# Antibody edits against the molybdopterin synthase sulfur carrier subunit

An exposed tryptophan on a β-strand marks this site on the molybdopterin synthase sulfur carrier subunit from Verrucomicrobiota. Beside it lies a helix with both aromatic and charged side chains. All structures and outcomes here are computed, and none is measured.

Target sequence: MKVTVKFWSYFRDFTECNETSLEVDDGATLGDLHSAVMEQFPKLAEMNNSTLKAVGVDYQTDDFVLSDGDEISLFPPVQGG

Starting antibody Fv: VH: QVQLVQSGAEVKKPGSSVKVSCKASGGSLYDSEISWVRQAPGQGLEWMGWIAIKEGYTNYAQKFQGRVIITADESSNTAYMELNSLKSEDTAVYYCAKNAEYYNPSGKIYDHDALGIWGQGTMVTVSS VL: DIVLTQTPLSLPVSLGDQASISCRSSQSLTLSDDLTLLHWYLQKPGQSPKLLIYKASNRYSGVPDRFSGSGSGTDFTLKISRVEAEDLGVYFCSQNLFFPPITFGAGTKLELK

The predicted pose of the binder on its target:
């Protein structure tokens, strides 16, 4: 299935794009997708435990099961709360 | 190419609200992020908040949380900032600003977090 | 919130002088691969701010090469090799690594002696 990944804030300086399309297996989780993104964009791997992830407008956990055509947003960690 | 044109100056009483508009020309705001920044007379710059227009994400400085509402209307290519419960210390010029864009090595445009395009500013005066 | 301390607050110059403006951050603004999220703006009298330098050392489109930025970590410098009349105004540094909020220095006013 295909999904769209959007990069926010300084993640765009590491990826040099606003978004990318990825193909993942049917039944893939948000965690599986994040791993695939880090393989394509290794500079993001240093931030993997701190990355905030949304599907559509909602933050989700790594266990969230993706659907075809989902839009995922990846944000750097929030500073100072 | 994109230009931001803001609504005209306003004079307000304490306790009222103001809504400043920021209309784009020469390009769509749909895929854009807009920040709002204010400057009190003779003072520095103070970031208020931000919107990602397509996605509807917003984020506000804690100082303005609960008083500021940032919105956009895609059909009119316009962003808005509403500030409620005005006080005299809210007297300032209010700017909208759009993220800078530049080409990556492959020739595609992407957004930078620095504020590359600014509106002309809107003076809001709060006095009794 | 990250504090950006600019020095000097006022910098009187003659046209043709070199000028140097400092910005110090309360925390490092440099990430891996030397990515530095510090930016410089110029606000000319009666105008909106305009972006000059992004990511510490990169001139924005249309900015003359007499402007240069340098620094990393917590200490940053903006230099003007030969001041022209159109360079007069207030210079702000800004950071967007630690937000909300994006923060700005208090400004340095470049003005004629």
């Amino acid at each position: 299935m295909k999904v769209t990944v959007k990069f926010w804030s300084y993640f765009r300086d590491f990826t040099e794009c606003n978004e990318t399309s990825l193909e993942v297996d049917d039944g893939a989780t948000l965690g599986d997708l994040h791993s695939a993104v880090m393989e394509q964009f290794p500079k993001l791997a240093e931030m993997n435990n701190s990355t905030l992830k949304a599907v559509g407008v909602d933050y989700q956990t790594d266990d969230f099961v993706l659907s075809d055509g989902d839009e995922i947003s990846l944000f750097p960690p929030v500073q100072g709360g | 190419q994109v230009q931001l044109v803001q609504s005209g100056a306003e004079v307000k009483k304490p306790g009222s609200s103001v809504k400043v508009s920021c209309k784009a020309s020469g390009g769509s705001l749909y895929d854009s992020e807009i920040s709002w920044v204010r400057q009190a007379p003779g003072q520095g710059l103070e970031w208020m908040g931000w919107i990602a227009i397509k996605e509807g994400y917003t984020n506000y400085a804690q100082k303005f949380q609960g008083r500021v509402i940032i919105t956009a209307d895609e059909s009119s290519n316009t962003a808005y900032m509403e500030l409620n419960s005005l006080k005299s210390e809210d007297t300032a010029v209010y700017y909208c600003a759009k993220n800078a864009e530049y080409y990556n090595p492959s020739g595609k445009i992407y957004d930078h977090d620095a504020l590359g395009i600014w509106g002309q500013g809107t003076m809001v005066t709060v006095s009794s | 919130d990250i504090v950006l301390t600019q020095t000097p607050l006022s910098l009187p110059v003659s046209l043709g002088d070199q000028a140097s403006i400092s910005c110090r951050s309360s925390q490092s603004l440099t990430l891996s691969d030397d990515l530095t999220l510090l930016h410089w703006y110029l606000q000319k009298p009666g105008q909106s701010p305009k972006l000059l330098i992004y990511k510490a050392s990169n001139r924005y489109s249309g900015v003359p090469d007499r402007f240069s930025g340098s620094g990393s970590g917590t200490d940053f410098t903006l230099k003007i090799s030969r001041v022209e009349a159109e360079d007069l105004g207030v210079y702000f540094c800004s950071q967007n690594l630690f937000f909300p909020p994006i923060t700005f220095g208090a400004g340095t006013k470049l003005e004629l002696k």

Numbering runs sequentially along each chain, and residues without a chain label belong to the target. Initially, the heavy chain surrounds the tryptophan, W8, and reaches R12 and N18, while the light chain covers Y10, D13 and F14. Each trial is compared with the parent, the best design so far.

## Heavy-chain Y57L/D111N

Heavy-chain Y57, in CDR-H2, lies against W8, V57, S73 and F75, hydrogen-bonding to S73 and the G56 backbone. Heavy-chain D111, in CDR-H3, hydrogen-bonds to R12 and N18. With leucine and asparagine in their places, the design is predicted to bind worse. Leucine keeps only W8 and V57, and asparagine retains just a backbone bond to N18 among its hydrogen bonds. Either loss could be responsible.

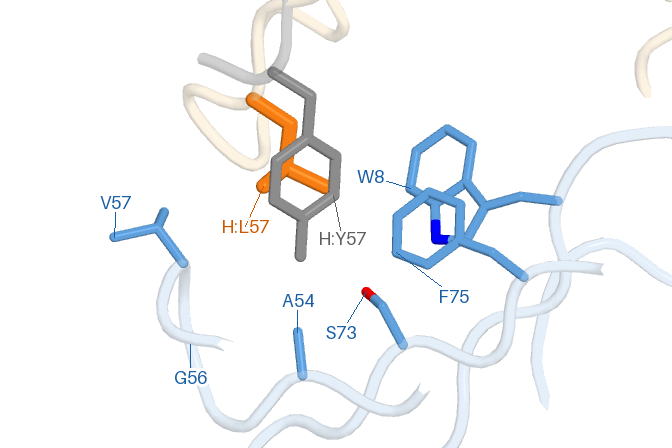
Heavy-chain Y57L near W8, V57 and F75, with the old side chain gray, the new one orange and target residues blue. Here and below, any dashes link polar atoms that lie close in one sampled model; the description keeps to bonds found in a majority of the models.

## Heavy-chain E55Y

Tyrosine replaces a CDR-H2 glutamate that touches W8 and forms a salt bridge with K6. The variant ranks lower. The ring reaches W8, G56 and V57, but heavy-chain Y57 loses its W8 contact and S73 bond. New polar contacts elsewhere apparently cannot offset this disturbance and the lost bridge.

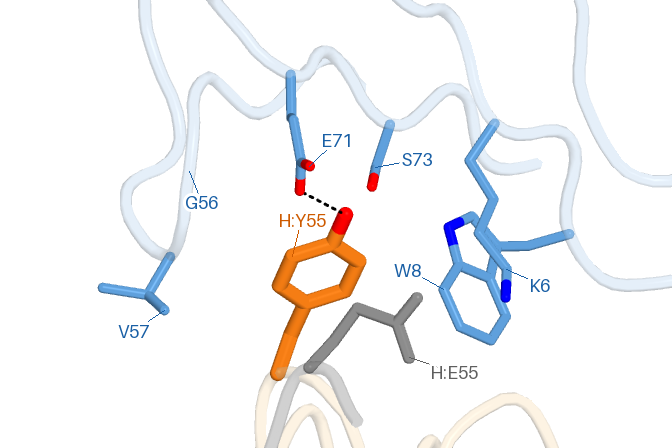
Heavy-chain E55Y beside K6, W8, G56 and V57.

## Heavy-chain A52M/Y57F

This trial lengthens the CDR-H2 alanine that touches W8 and removes the tyrosine hydroxyl near G56 and S73. The pair is expected to reduce affinity. Methionine meets W8 and F75, while phenylalanine leaves W8 and sits against A54, V57 and F75 without hydrogen bonds. Crowding and the missing hydroxyl are both plausible causes.

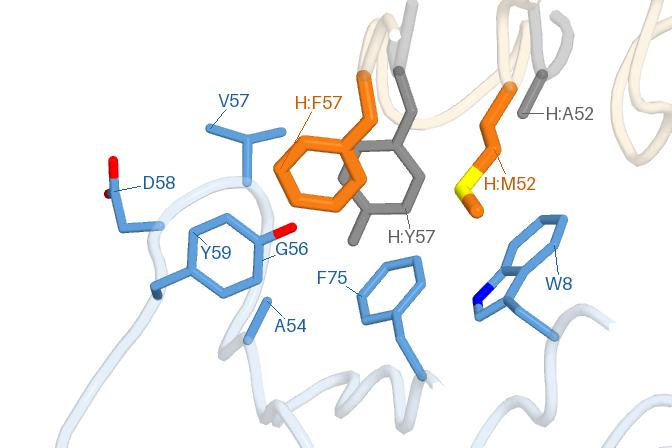
Heavy-chain A52M/Y57F with W8, A54, V57 and F75.

## Heavy-chain Y57K/D111N

Lysine replaces the tyrosine spanning W8 and F75, and asparagine again replaces the aspartate at R12 and N18. Predicted binding is far worse. Lysine touches only F75. Since the asparagine behaves as before, the larger drop probably reflects a charge that suits this mostly nonpolar patch even less than leucine does.

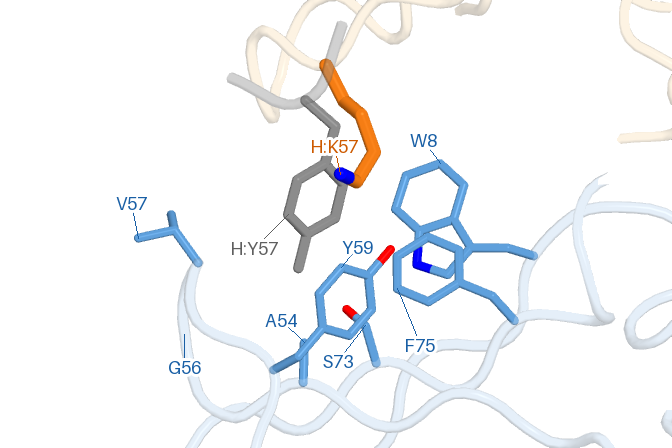
Heavy-chain Y57K near W8, S73 and F75.

## Light-chain L35W/F99H

Light-chain L35, in CDR-L1, rests on D13 and F14, while light-chain F99, in CDR-L3, grazes S9 and Q79. Changing them to tryptophan and histidine is predicted to weaken binding greatly. Tryptophan keeps the same partners and histidine meets S9, but the antibody shifts and heavy-chain D113 loses its salt bridge to R12. The bulky indole may force that movement, though neither edit is tested alone.

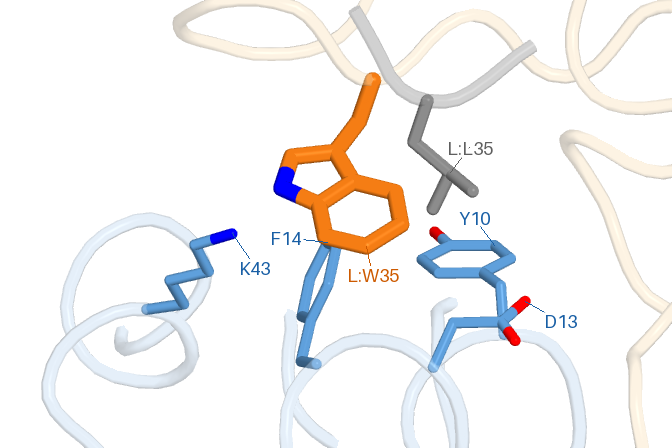
Light-chain L35W beside Y10, D13 and F14.

## Light-chain F98Q

A CDR-L3 phenylalanine lying against Q79 becomes glutamine. This design ranks higher and becomes the parent. Glutamine preserves the contact and adds a hydrogen bond to Q79, suggesting that an amide suits this polar loop residue better than a ring does.

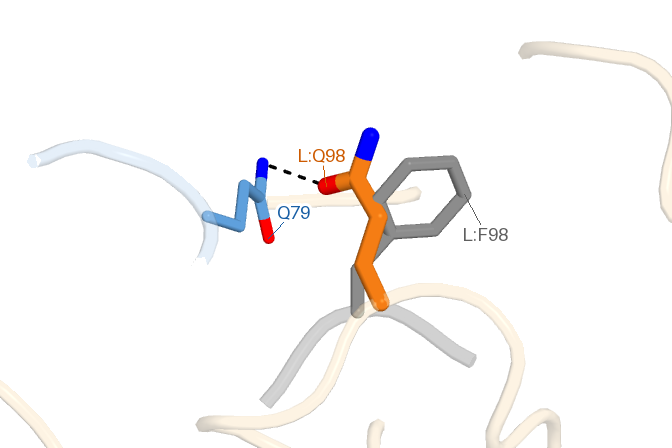
Light-chain F98Q next to Q79.

## Heavy-chain K54R/D111Y

Arginine replaces a CDR-H2 lysine close to the like-charged K6, and tyrosine replaces the aspartate bonded to R12 and N18. Together they are predicted to weaken binding. Arginine gains a salt bridge to E19 but remains near K6. Tyrosine touches R12 and N18, with only the backbone bond to N18 surviving. The lost hydrogen bonds may outweigh the new bridge.

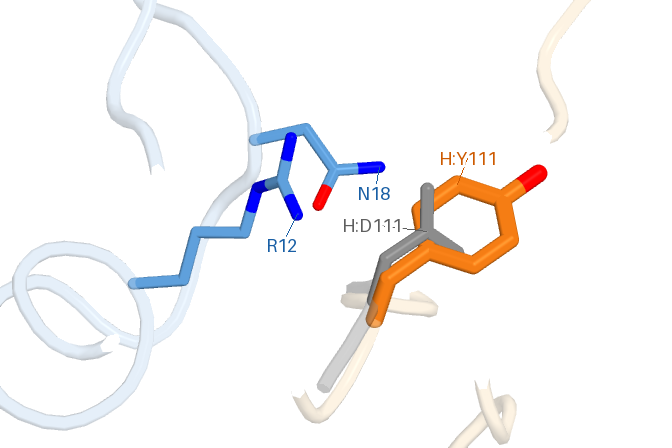
Heavy-chain D111Y with R12 and N18.

## Heavy-chain K108R/light-chain N96T

A CDR-H3 lysine with no lasting target contact becomes arginine, and a CDR-L3 asparagine that skims S9 and Y10 becomes threonine. The result is predicted to bind better, so both edits join light-chain F98Q in the parent. Arginine only brushes E16 and C17, and threonine still skims S9 and Y10. These faint contacts do not explain the gain.

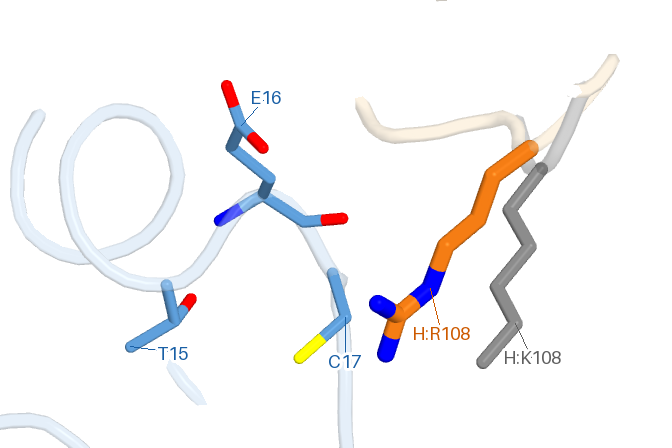
Heavy-chain K108R near T15, E16 and C17.

## Heavy-chain N59I

Isoleucine replaces a CDR-H2 asparagine that has no consistent partner on the target. The ranking is about the same, and the parent stays. Isoleucine finds no partner either, which probably explains the indifference.

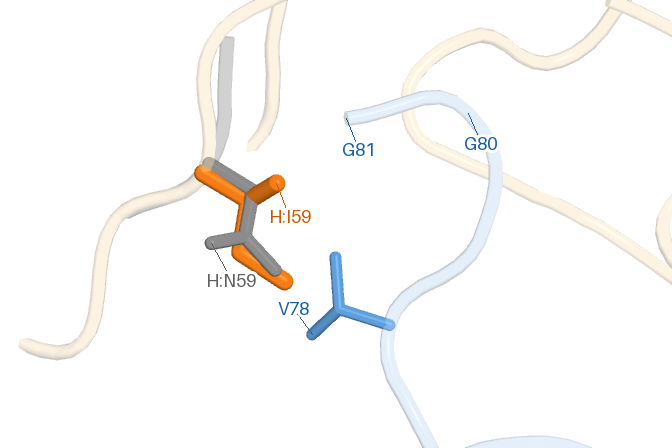
Heavy-chain N59I with V78, G80 and G81.

## Light-chain L31W

This CDR-L1 leucine, nestled against Y10 and F14, becomes tryptophan. The edit is expected to reduce affinity sharply. Tryptophan touches F14 and M47 but gives up Y10, so it is probably too large to fit against both aromatic rings.

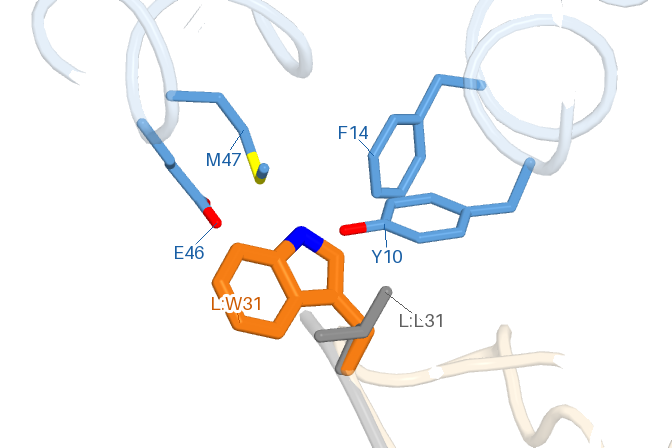
Light-chain L31W among Y10, F14 and M47.

## Heavy-chain Y57E/light-chain D33E

Glutamate replaces both the tyrosine on the W8 patch and a CDR-L1 aspartate that touches F14 and pairs with K43. The design ranks far lower. Neither glutamate holds a stable contact. A carboxylate likely suits the nonpolar patch poorly, and the longer light-chain acid may be misaligned with K43, but their shares cannot be separated.

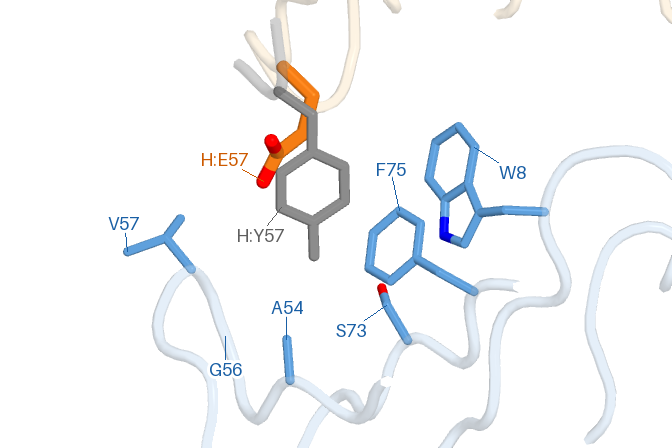
Heavy-chain Y57E near W8, V57, S73 and F75.

## Light-chain T96N

The threonine lightly touching S9 and Y10 returns to asparagine, with heavy-chain R108 retained. The reversal is predicted to bind worse. Local contacts look unchanged, although heavy-chain D111 loses a hydrogen bond to N18. Threonine thus appears to contribute in its own right, perhaps by shaping the neighbouring loops.

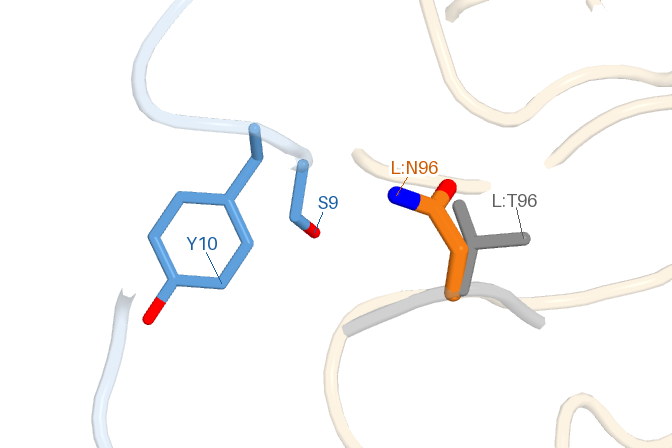
Light-chain T96N beside S9 and Y10.

## Light-chain P100V

Valine replaces the CDR-L3 proline resting on V78. The variant ranks far below the parent. Its placement on the target is too uncertain for new contacts to be read. Proline restricts the backbone, so it may be holding this loop in shape.

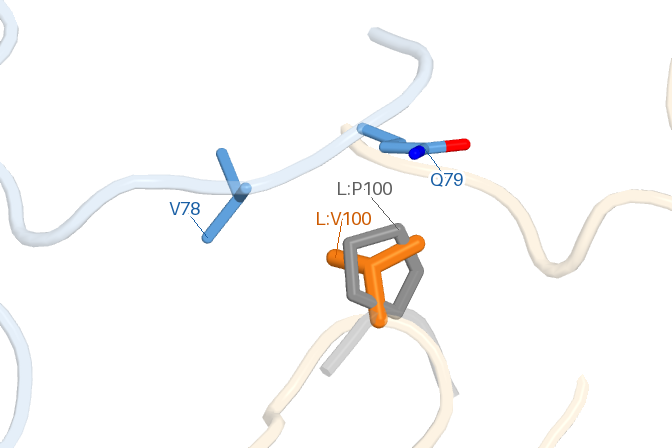
Light-chain P100V, laid onto the parent's pose, with V78 and Q79.

## Heavy-chain E33L/light-chain S32N

Heavy-chain E33, in CDR-H1, touches W8 and forms a salt bridge with R12, while light-chain S32, in CDR-L1, has no persistent contact in this parent. Substituting leucine and asparagine is expected to reduce affinity. Leucine keeps W8, and asparagine just reaches E46. Losing the charge pair with R12 is the likeliest cause, though it is not isolated.

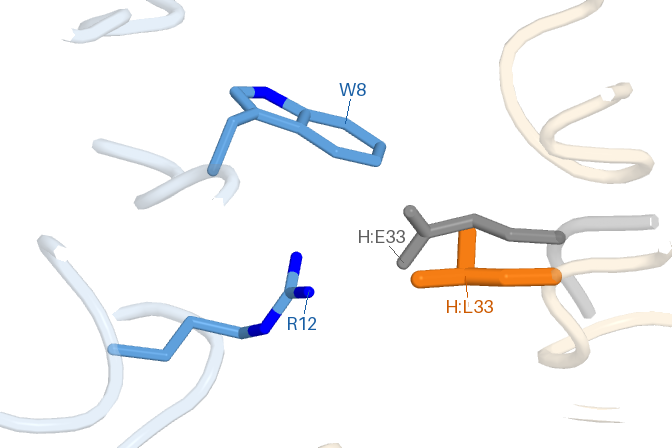
Heavy-chain E33L with W8 and R12.

## Light-chain F99I

The CDR-L3 phenylalanine now grazing S9 and V78 becomes isoleucine. Predicted binding is essentially unchanged, and the edit is not kept. Isoleucine only brushes S9, so this marginal contact seems not to need a ring.

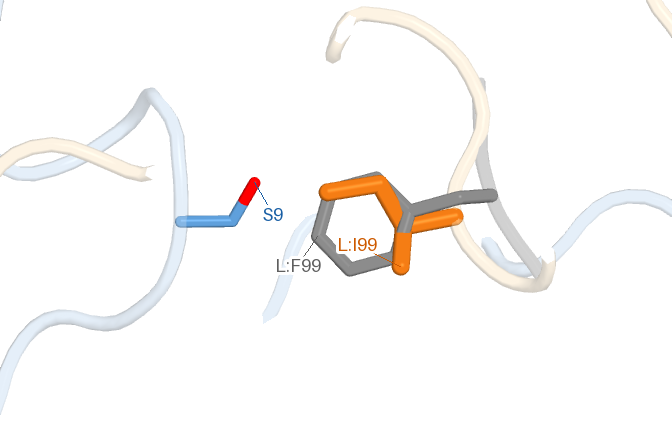
Light-chain F99I next to S9.

## Heavy-chain A52I

Isoleucine replaces the small alanine against W8. This edit is predicted to weaken binding severely. Isoleucine still touches W8, but heavy-chain W50 and heavy-chain Y57 both lose it, and the latter's S73 bond disappears. As with methionine, extra bulk seems to push the neighbouring rings away.

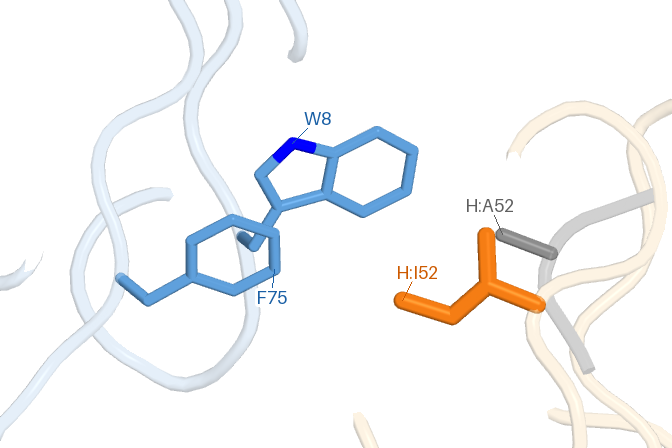
Heavy-chain A52I beside W8 and F75.

## Heavy-chain Y110R/light-chain L37M

Arginine replaces a CDR-H3 tyrosine lying across R12, D13, E16 and C17, and methionine replaces a CDR-L1 leucine on Y10. The pair ranks much lower. Methionine keeps Y10, but arginine scarcely reaches D13 and E16, the antibody moves, and heavy-chain D111 loses its backbone bond to R12. The ring's broad packing may matter more than charge matching, although methionine could share the blame.

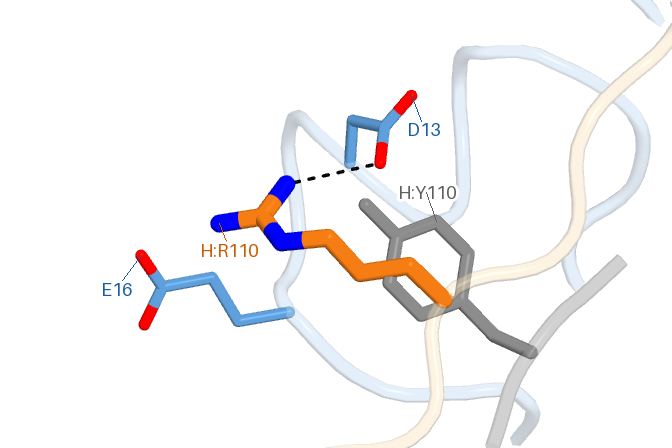
Heavy-chain Y110R near D13 and E16, with the parent laid onto the new pose.

## Heavy-chain K108R with light-chain N96T/F98Q

The best design carries these three edits and ranks higher than the start, with a confidently predicted interface. The hydrogen bond from light-chain Q98 to Q79 is not among its steady contacts, so that explanation remains tentative.

Final sequence: VH: QVQLVQSGAEVKKPGSSVKVSCKASGGSLYDSEISWVRQAPGQGLEWMGWIAIKEGYTNYAQKFQGRVIITADESSNTAYMELNSLKSEDTAVYYCAKNAEYYNPSGRIYDHDALGIWGQGTMVTVSS VL: DIVLTQTPLSLPVSLGDQASISCRSSQSLTLSDDLTLLHWYLQKPGQSPKLLIYKASNRYSGVPDRFSGSGSGTDFTLKISRVEAEDLGVYFCSQTLQFPPITFGAGTKLELK

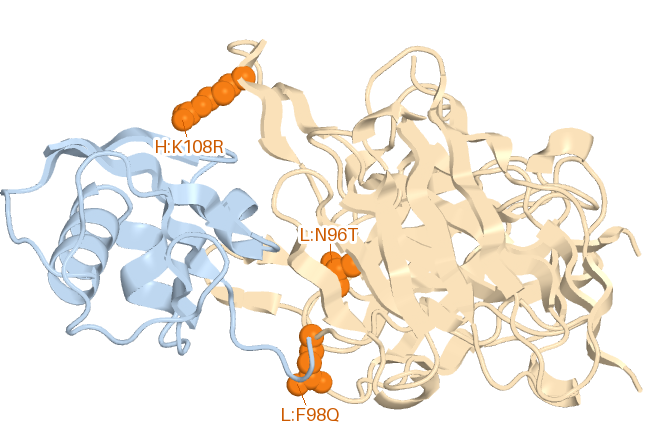
The final complex, with the target pale blue, the antibody pale orange, and heavy-chain K108R and light-chain N96T/F98Q as orange spheres.

## What this target wants

Around W8, the predictions favor a small residue at heavy-chain 52, leaving room for heavy-chain W50 and for a tyrosine at heavy-chain 57 that both packs and hydrogen-bonds. They favor acids at heavy-chain 33 and 113 for R12, heavy-chain 55 for K6 and light-chain 33 for K43. Heavy-chain Y110 and heavy-chain D111 cover the stretch from R12 to N18. Several of these preferences rest on paired edits or modelled contacts alone.

On the light chain, the predictions favor leucines against Y10 and F14, threonine at 96, glutamine at 98 and proline at 100. They disfavor added bulk beside W8 or F14, charge at heavy-chain 57 and the loss of existing salt bridges. The predicted gains come from modest edits at the rim that leave the core intact.